Side-chain swaps in a nanobody against a toluene 1,2-dioxygenase ferredoxin

The target is the ferredoxin subunit of the toluene 1,2-dioxygenase system from a BD1-7 clade bacterium.

Target sequence: MAFYPLERLINLKDGYRQTFVVNHKELMLVQVAGEHFVFQATCPHKHWPLMAGKIIGKTIECAKHGAQFSMETGLIATDDCSVDCGGLLVRPVVYEGAQIGIDVPASD

Starting nanobody, numbered sequentially along the chain: QVQLQESGGGLVQAGGSLRLSCAVSGIIVSKNYMYWYRQAPGKQRELVAIIMLLGSKFYADSAKGRFTISRDNTKNTVYLQMDNLKPEDTAVYYCNAPHKSQQYWGQGTQVTVSS

Co-folded model of the target and the binder:
Amino acid sequence: MAFYPLERLINLKDGYRQTFVVNHKELMLVQVAGEHFVFQATCPHKHWPLMAGKIIGKTIECAKHGAQFSMETGLIATDDCSVDCGGLLVRPVVYEGAQIGIDVPASD
Amino acid sequence: QVQLQESGGGLVQAGGSLRLSCAVSGIIVSKNYMYWYRQAPGKQRELVAIIMLLGSKFYADSAKGRFTISRDNTKNTVYLQMDNLKPEDTAVYYCNAPHKSQQYWGQGTQVTVSS
């Protein structure tokens, strides 16, 4: 596993959200109430971009169909999802020096 | 110092075509999601198209099949090709870039489609 930097800590504040390409996948980094979350940038059900989605507490809502997902666990937070558990792929946040990022496989 | 400036609007007959441009400075279009919105008189601003970092494109139902979002990374410019225009497409069209904690908007370009 190797550290993949996404952003410098000095650039982070509440309301931060930005997308990144890591190993051909689009990920989203957000800061809410001093906490950081990294997850897939598209809704698991219909692949709509989450960048415009509403953040409510620790959940993000898909702007297209209103499904809400925990940015912490990836689990769906609404009762109206026809697809169960593990809907949003989340990535553990890693801090190294003055940077925030994720761990990626070194052999990739 | 982020600036988005739309151009290419105008008057066109129904069935015609227009290409809108959004010249961007202060952010890199290939490293940011880019959006087109429109607002007709008396209506709420509505999404038209999105282009993602890897080039995936999304369209509102009203635009699908007729409009194409694209970008030129060397010119740091985003385009909206609008074909088979209808009077219902008459609106001010806005380029939009969410970037970090901010939302950046152009001033808009008027598109008027006559019947």
């Amino acid at each position: 596993m190797a550290f993949y930097p996404l952003e410098r800590l000095i650039n982070l504040k509440d309301g931060y959200r930005q997308t990144f390409v890591v190993n051909h996948k689009e990920l989203m980094l957000v800061q809410v109430a001093g906490e950081h979350f990294v997850f897939q940038a598209t809704c698991p059900h219909k692949h709509w971009p989450l960048m415009a989605g509403k953040i409510i507490g620790k959940t993000i809502e898909c702007a297209k169909h209103g499904a809400q997902f925990s940015m912490e666990t990836g689990l769906i937070a609404t009762d109206d999802c026809s697809v169960d558990c593990g809907g949003l792929l989340v990535r553990p946040v890693v801090y190294e020096g003055a940077q925030i990022g994720i761990d990626v496989p070194a052999s990739d | 110092q982020v600036q988005l400036q739309e151009s290419g609007g105008g008057l066109v007959q129904a069935g015609g075509s227009l290409r809108l441009s959004c010249a961007v400075s202060g952010i890199i279009v290939s490293k940011n999601y880019m959006y087109w919105y429109r607002q007709a008189p008396g209506k709420q601003r509505e999404l038209v198209a999105i282009i993602m970092l890897l080039g995936s494109k999304f369209y509102a139902d009203s635009a699908k099949g007729r409009f194409t979002i694209s970008r030129d990374n060397t010119k740091n410019t985003v385009y909206l090709q609008m074909d088979n225009l209808k009077p219902e497409d008459t609106a001010v069209y806005y380029c939009n870039a969410p970037h970090k904690s901010q939302q950046y908007w152009g001033q808009g370009t008027q598109v008027t489609v006559s019947s």

All structures here are computed, and each effect on binding is a prediction drawn from the modelled interface, not a measurement.

1. The first candidate carries L54I in CDR2, and its predicted affinity is far lower than that of the starting design. The leucine lies against target V21, H24 and E26, and its backbone hydrogen-bonds to E26. With isoleucine, the nanobody cannot be placed reliably. Both residues are hydrophobic and equal in size, so branching next to the backbone may be the difficulty. The starting design remains the incumbent.

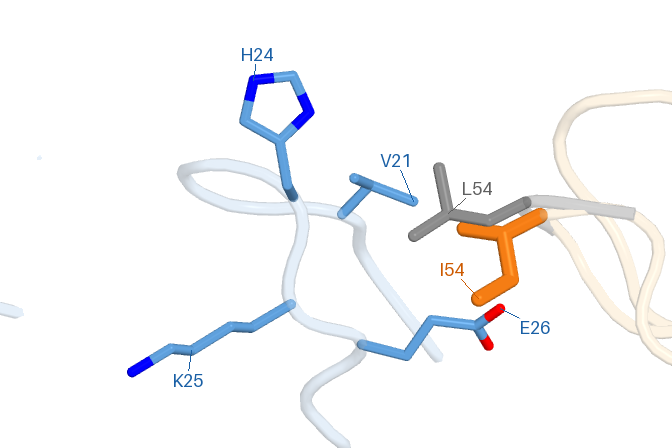
L54I beside target V21, H24, K25 and E26, with the old side chain gray, the new one orange and target residues blue. Throughout, dashed lines are the polar contacts of just the one model drawn; the text follows the consensus of the predictions, so the two can differ.

2. F58Y in CDR2, combined with K100N in CDR3, gives much lower predicted affinity. F58 rests on target H47, W48 and P49. K100 forms a salt bridge with target E7, contacts Y16, and makes backbone hydrogen bonds to R17 and Q18. The candidate has no dependable binding mode and is dropped. Asparagine lacks the charge for the salt bridge, but the added hydroxyl at 58 could also contribute.

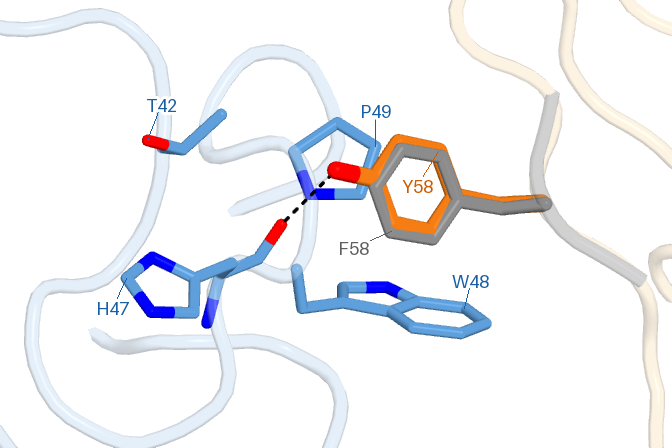
F58Y with target T42, H47, W48 and P49.

3. With Y33R in CDR1 and I50V in CDR2, predicted affinity falls steeply. Y33 contacts target T19, P49 and M51 and hydrogen-bonds to E26, while I50 touches W48 and P49. The swaps bring a charge to a largely nonpolar patch and shorten a hydrophobic contact. Either could explain why no credible complex emerges, and neither is kept.

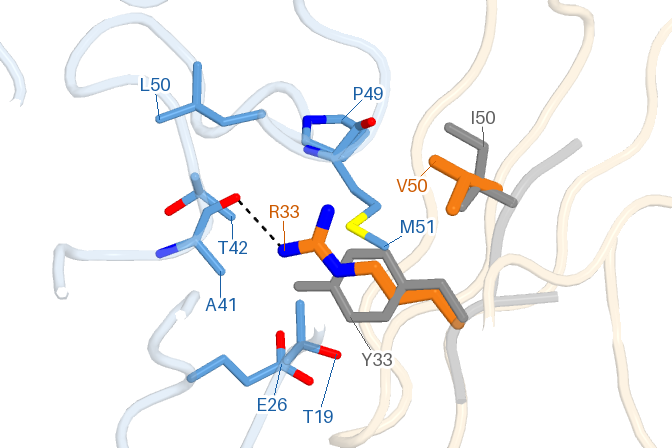
Y33R and I50V among target T19, E26, A41, T42, P49, L50 and M51.

4. Predicted affinity is lower for the CDR2 swap L53K. The leucine sits against target T19, F20, V21 and E26, with a backbone hydrogen bond to E26. Lysine might in principle pair with that glutamate, but its placement is uncertain, and the mostly nonpolar surroundings probably suit leucine better. The incumbent stands.

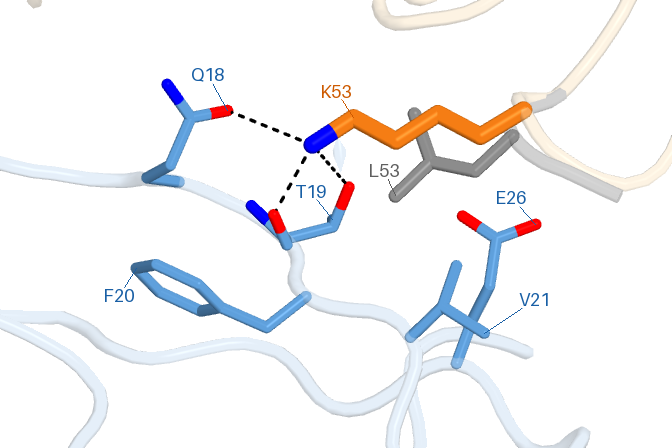
L53K near target Q18, T19, F20, V21 and E26.

5. S101A in CDR3 yields higher predicted affinity. Serine touches only target K13, whereas alanine reaches both K13 and Y16. Elsewhere, binder I50 loses contact with target W48. The serine has no hydrogen bond to the target to give up, so a plain methyl group may fit better beside the tyrosine ring. This candidate becomes the incumbent.

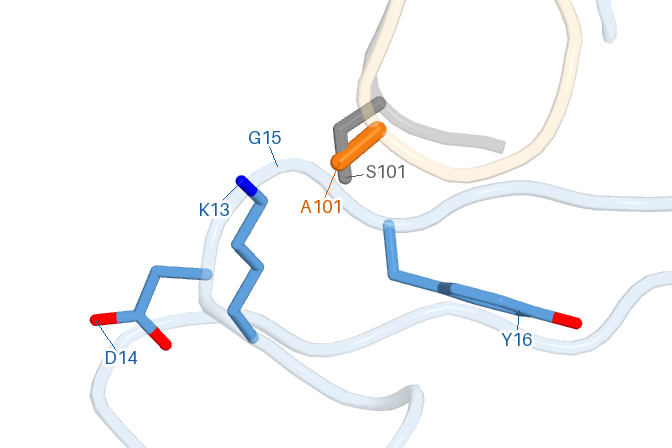
S101A with target K13, D14, G15 and Y16.

6. The next candidate, H99Y in CDR3, has lower predicted affinity. Histidine hydrogen-bonds to target Q18, while tyrosine only grazes R17 and Q18. Binder P98 gains contact with target M51, but binder K100 loses its salt bridge to E7. The larger ring appears to unsettle the polar contacts of the loop, and H99 is retained.

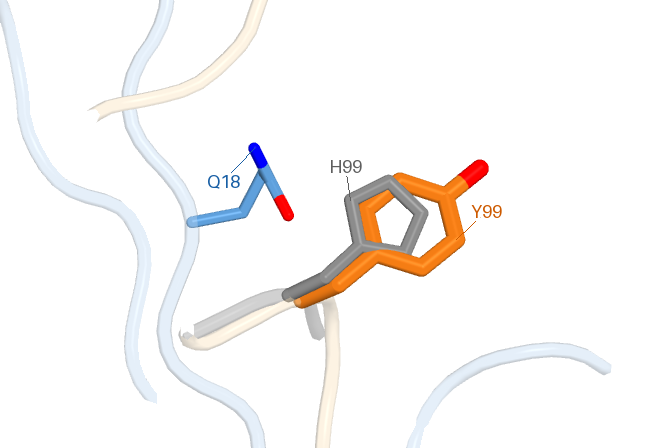
H99Y next to target Q18.

7. L53Y leaves predicted affinity far below the incumbent's. The leucine's contacts with target T19, F20, V21 and E26 give way to an unresolved binding mode. Taken with the lysine result, this suggests a site that prefers a compact aliphatic residue to a longer or bulkier one. The swap is discarded.

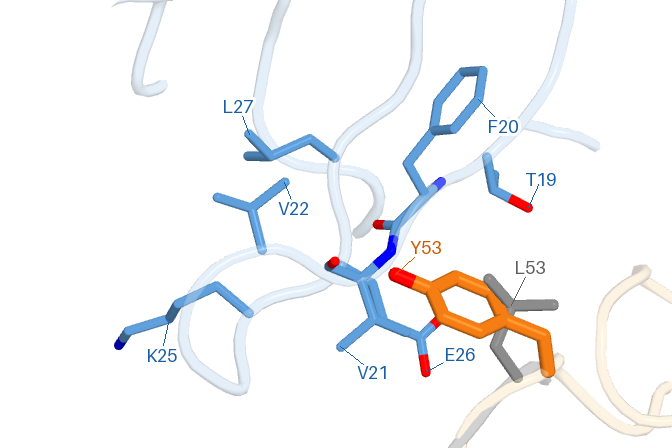
L53Y overlaid on the earlier design's pose, with target T19, F20, V21, V22, K25, E26 and L27.

8. For K100Y, predicted affinity is sharply lower. Tyrosine cannot reproduce the lysine's salt bridge with target E7, and its rigid ring may disturb the backbone bonds to R17 and Q18, although the complex is too uncertain to show this. As a lone swap, it points to the importance of a long, positive side chain here. K100 stays.

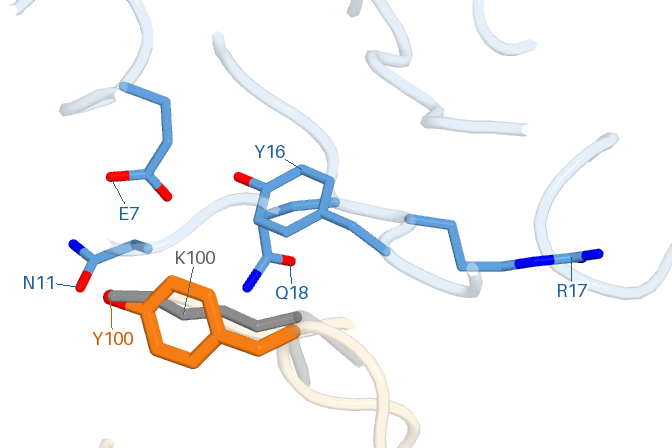
K100Y with target E7, N11, Y16, R17 and Q18.

9. Y33V produces far higher predicted affinity. In the incumbent, the tyrosine contacts target T19, E26 and M51 and hydrogen-bonds to E26; valine touches only M51. The gains lie elsewhere: the binder K31 backbone bonds to target Q18, binder Y35 bonds to the backbone of target A52, and binder I50 regains W48. Binder M52 and L53 give up side-chain contacts with target T42 and E26, respectively. Removing the ring plausibly lets the nanobody settle into a better fit, worth more than the lost hydrogen bond. The candidate, carrying S101A and Y33V, takes over as the incumbent.

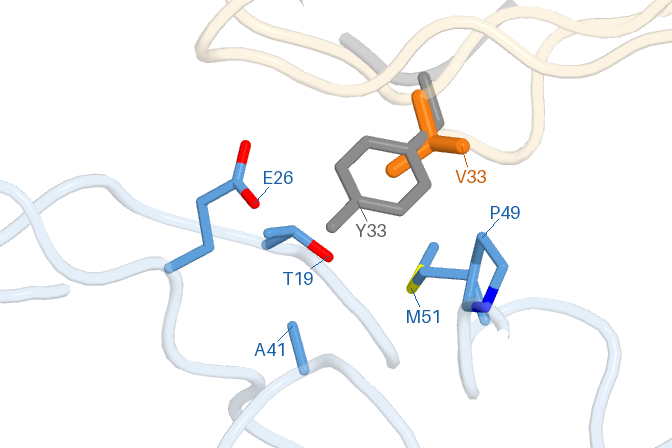
Y33V among target T19, E26, A41, P49 and M51.

10. Together, L53E and L54A lower predicted affinity by a wide margin. The two leucines cover target T19, F20, V21, H24 and E26, and both bond to E26 through their backbones. Glutamate would bring a negative charge near that acidic residue, and alanine removes most of a hydrophobic side chain. No stable arrangement is predicted, and the two effects cannot be separated. Both leucines remain.

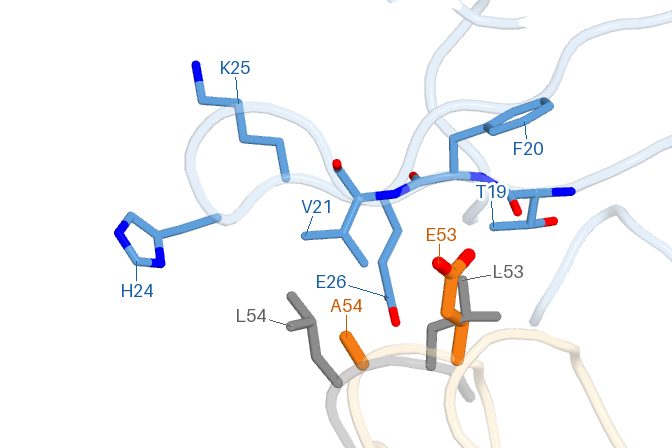
L53E and L54A overlaid on the earlier design's pose, with target T19, F20, V21, H24, K25 and E26.

11. P98I in CDR3 leaves predicted affinity essentially unchanged. Proline touches target M51, and isoleucine keeps that contact while adding R17. The position seems to accept either nonpolar residue, with no evident return on the extra contact. The incumbent keeps P98.

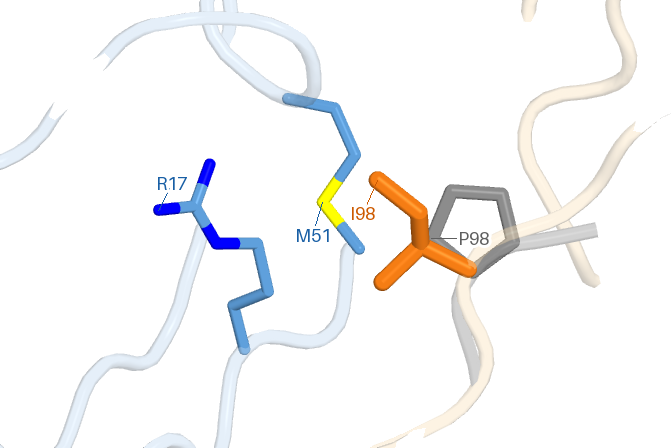
P98I with target R17 and M51.

12. Predicted affinity is much lower with V33F. Valine's contact with target M51 is replaced by a complex too uncertain to interpret. Phenylalanine restores nearly all the bulk of the original tyrosine without the hydroxyl that bonded to target E26. A reasonable inference is that a small side chain fits best, and that a ring is tolerated only with that polar anchor. V33 is kept.

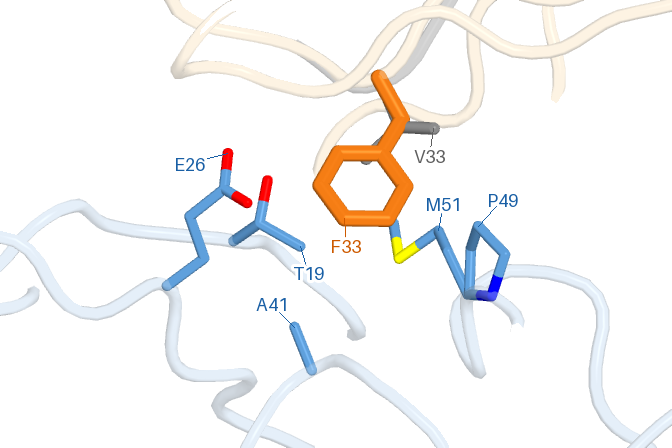
V33F among target T19, E26, A41, P49 and M51.

13. K31T in CDR1 makes no appreciable difference to predicted affinity. Lysine and threonine form the same backbone hydrogen bond to target Q18, which suggests that the lysine's charge contributes little. The incumbent is unchanged.

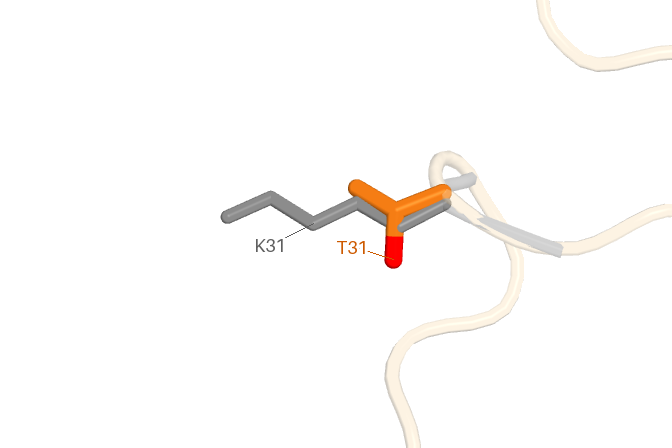
K31T, with no target residue close enough to be drawn.

14. The K31H candidate is about level with the incumbent in predicted affinity. The backbone bond to target Q18 persists with histidine too. Side chains of quite different shape thus behave alike, as expected where the main chain makes the contact. The swap is not adopted.

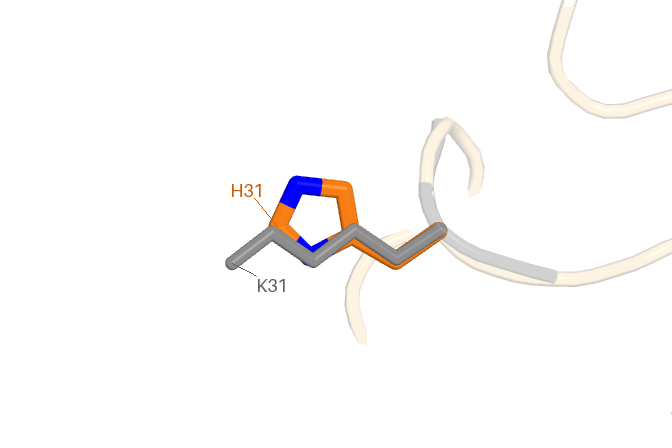
K31H, with no target residue near enough to appear.

15. Pairing I28T in CDR1 with K100R gives higher predicted affinity. Neither residue at 28 touches the target consistently. Arginine preserves the salt bridge with target E7, the contact with Y16 and the backbone bonds to R17 and Q18, and it also reaches N11. Its longer, broader cationic side chain is a plausible source of the gain, but neither swap is tested alone. Both pass into the new incumbent.

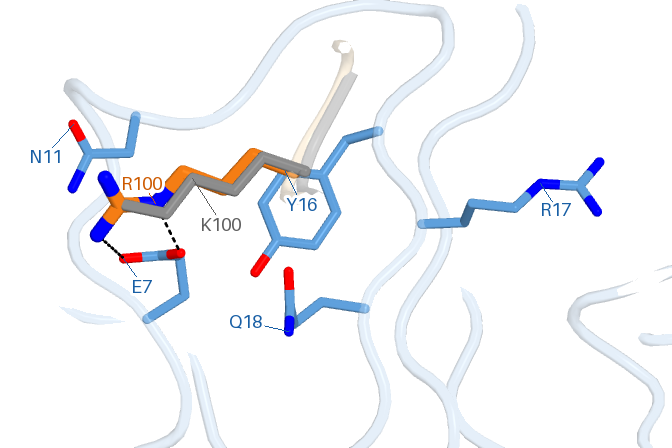
K100R with target E7, N11, Y16, R17 and Q18.

16. I50K with R100F results in far lower predicted affinity. The first swap places a charge where isoleucine meets target W48 and P49, and the second removes the charge that pairs with target E7. The binding mode is left undetermined. The result echoes K100Y, though either swap could be responsible, and the incumbent holds.

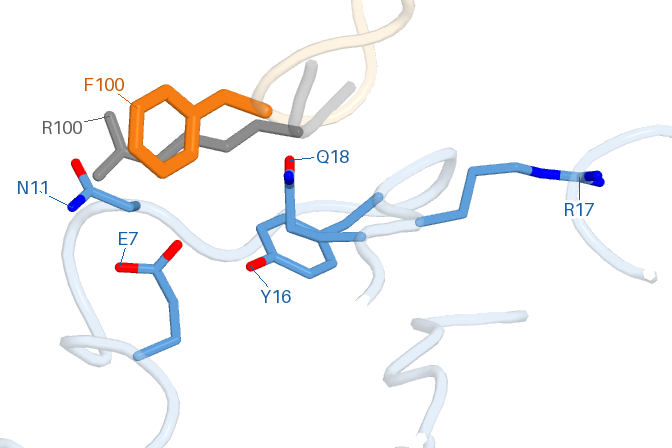
R100F overlaid on the earlier design's pose, with target E7, N11, Y16, R17 and Q18.

17. A large drop in predicted affinity follows L54P and Y59F, both in CDR2. L54 contacts target V21, H24 and E26, whereas Y59 only brushes target W48 and K64. No trustworthy complex is obtained. Proline constrains the loop and lacks an amide hydrogen, which could break the backbone bond to E26, but Y59F cannot be excluded as a cause. Neither is carried forward.

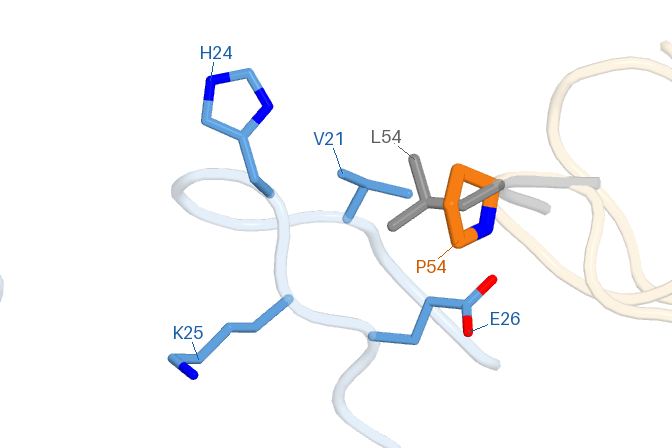
L54P overlaid on the earlier design's pose, with target V21, H24, K25 and E26.

18. With L53I and R100N, predicted affinity is far lower. Isoleucine keeps target T19, V21 and the backbone bond to E26 but loses F20. Asparagine keeps target Y16 and the backbone bonds to R17 and Q18 but loses N11 and the E7 salt bridge. Binder K31 also loses its bond to Q18. The surviving backbone bonds seem insufficient without the side-chain contacts, although the cost cannot be divided between the swaps. The incumbent is retained.

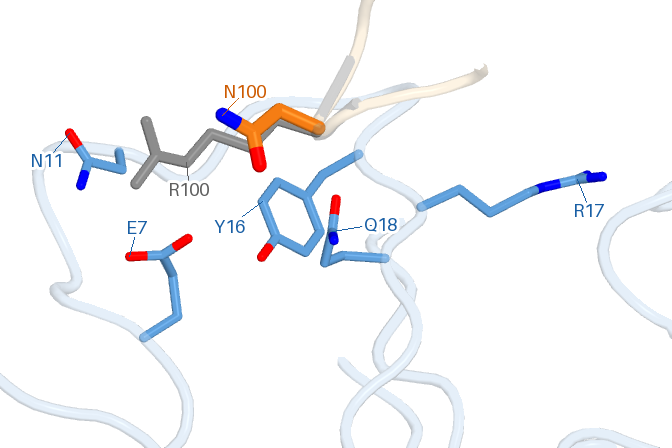
R100N with target E7, N11, Y16, R17 and Q18.

The best design overall is candidate 15, carrying I28T, Y33V, K100R and S101A. Its interface is modelled with confidence, and its predicted affinity is far higher than that of the starting nanobody.

Final sequence: QVQLQESGGGLVQAGGSLRLSCAVSGITVSKNVMYWYRQAPGKQRELVAIIMLLGSKFYADSAKGRFTISRDNTKNTVYLQMDNLKPEDTAVYYCNAPHRAQQYWGQGTQVTVSS

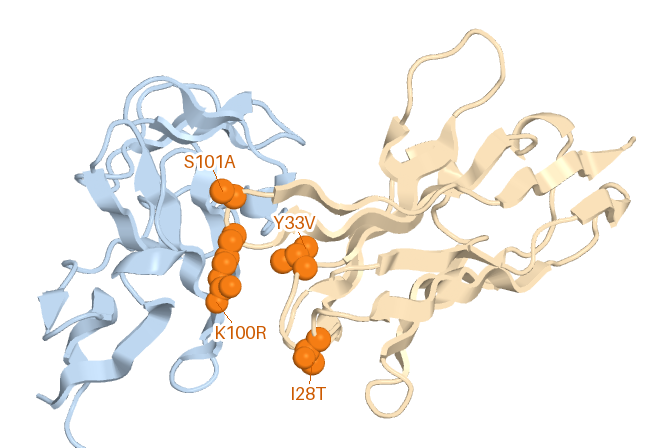
The whole final complex, with the target pale blue, the binder pale orange and side chains that differ from the start as orange spheres.

The predictions favor a binder that covers the target's nonpolar patches with closely fitted side chains. Leucines at binder positions 53 and 54 suit the surface around target T19, F20, V21 and H24, with their backbones bonded to E26. Binder I50, M52 and F58 gather around target P49 and its neighbors, although none is varied alone. Position 33 favors a small hydrophobic residue such as valine against target T19 and M51.

In CDR3, the predictions favor a long cationic side chain at 100 to pair with target E7, histidine at 99 to bond with Q18, and alanine over serine at 101. Positions 31 and 98 tolerate the alternatives tried. They argue against an aromatic ring at 33 or 100, tyrosine at 99, charge or added bulk at 53, and even an isoleucine in place of the leucine at 54.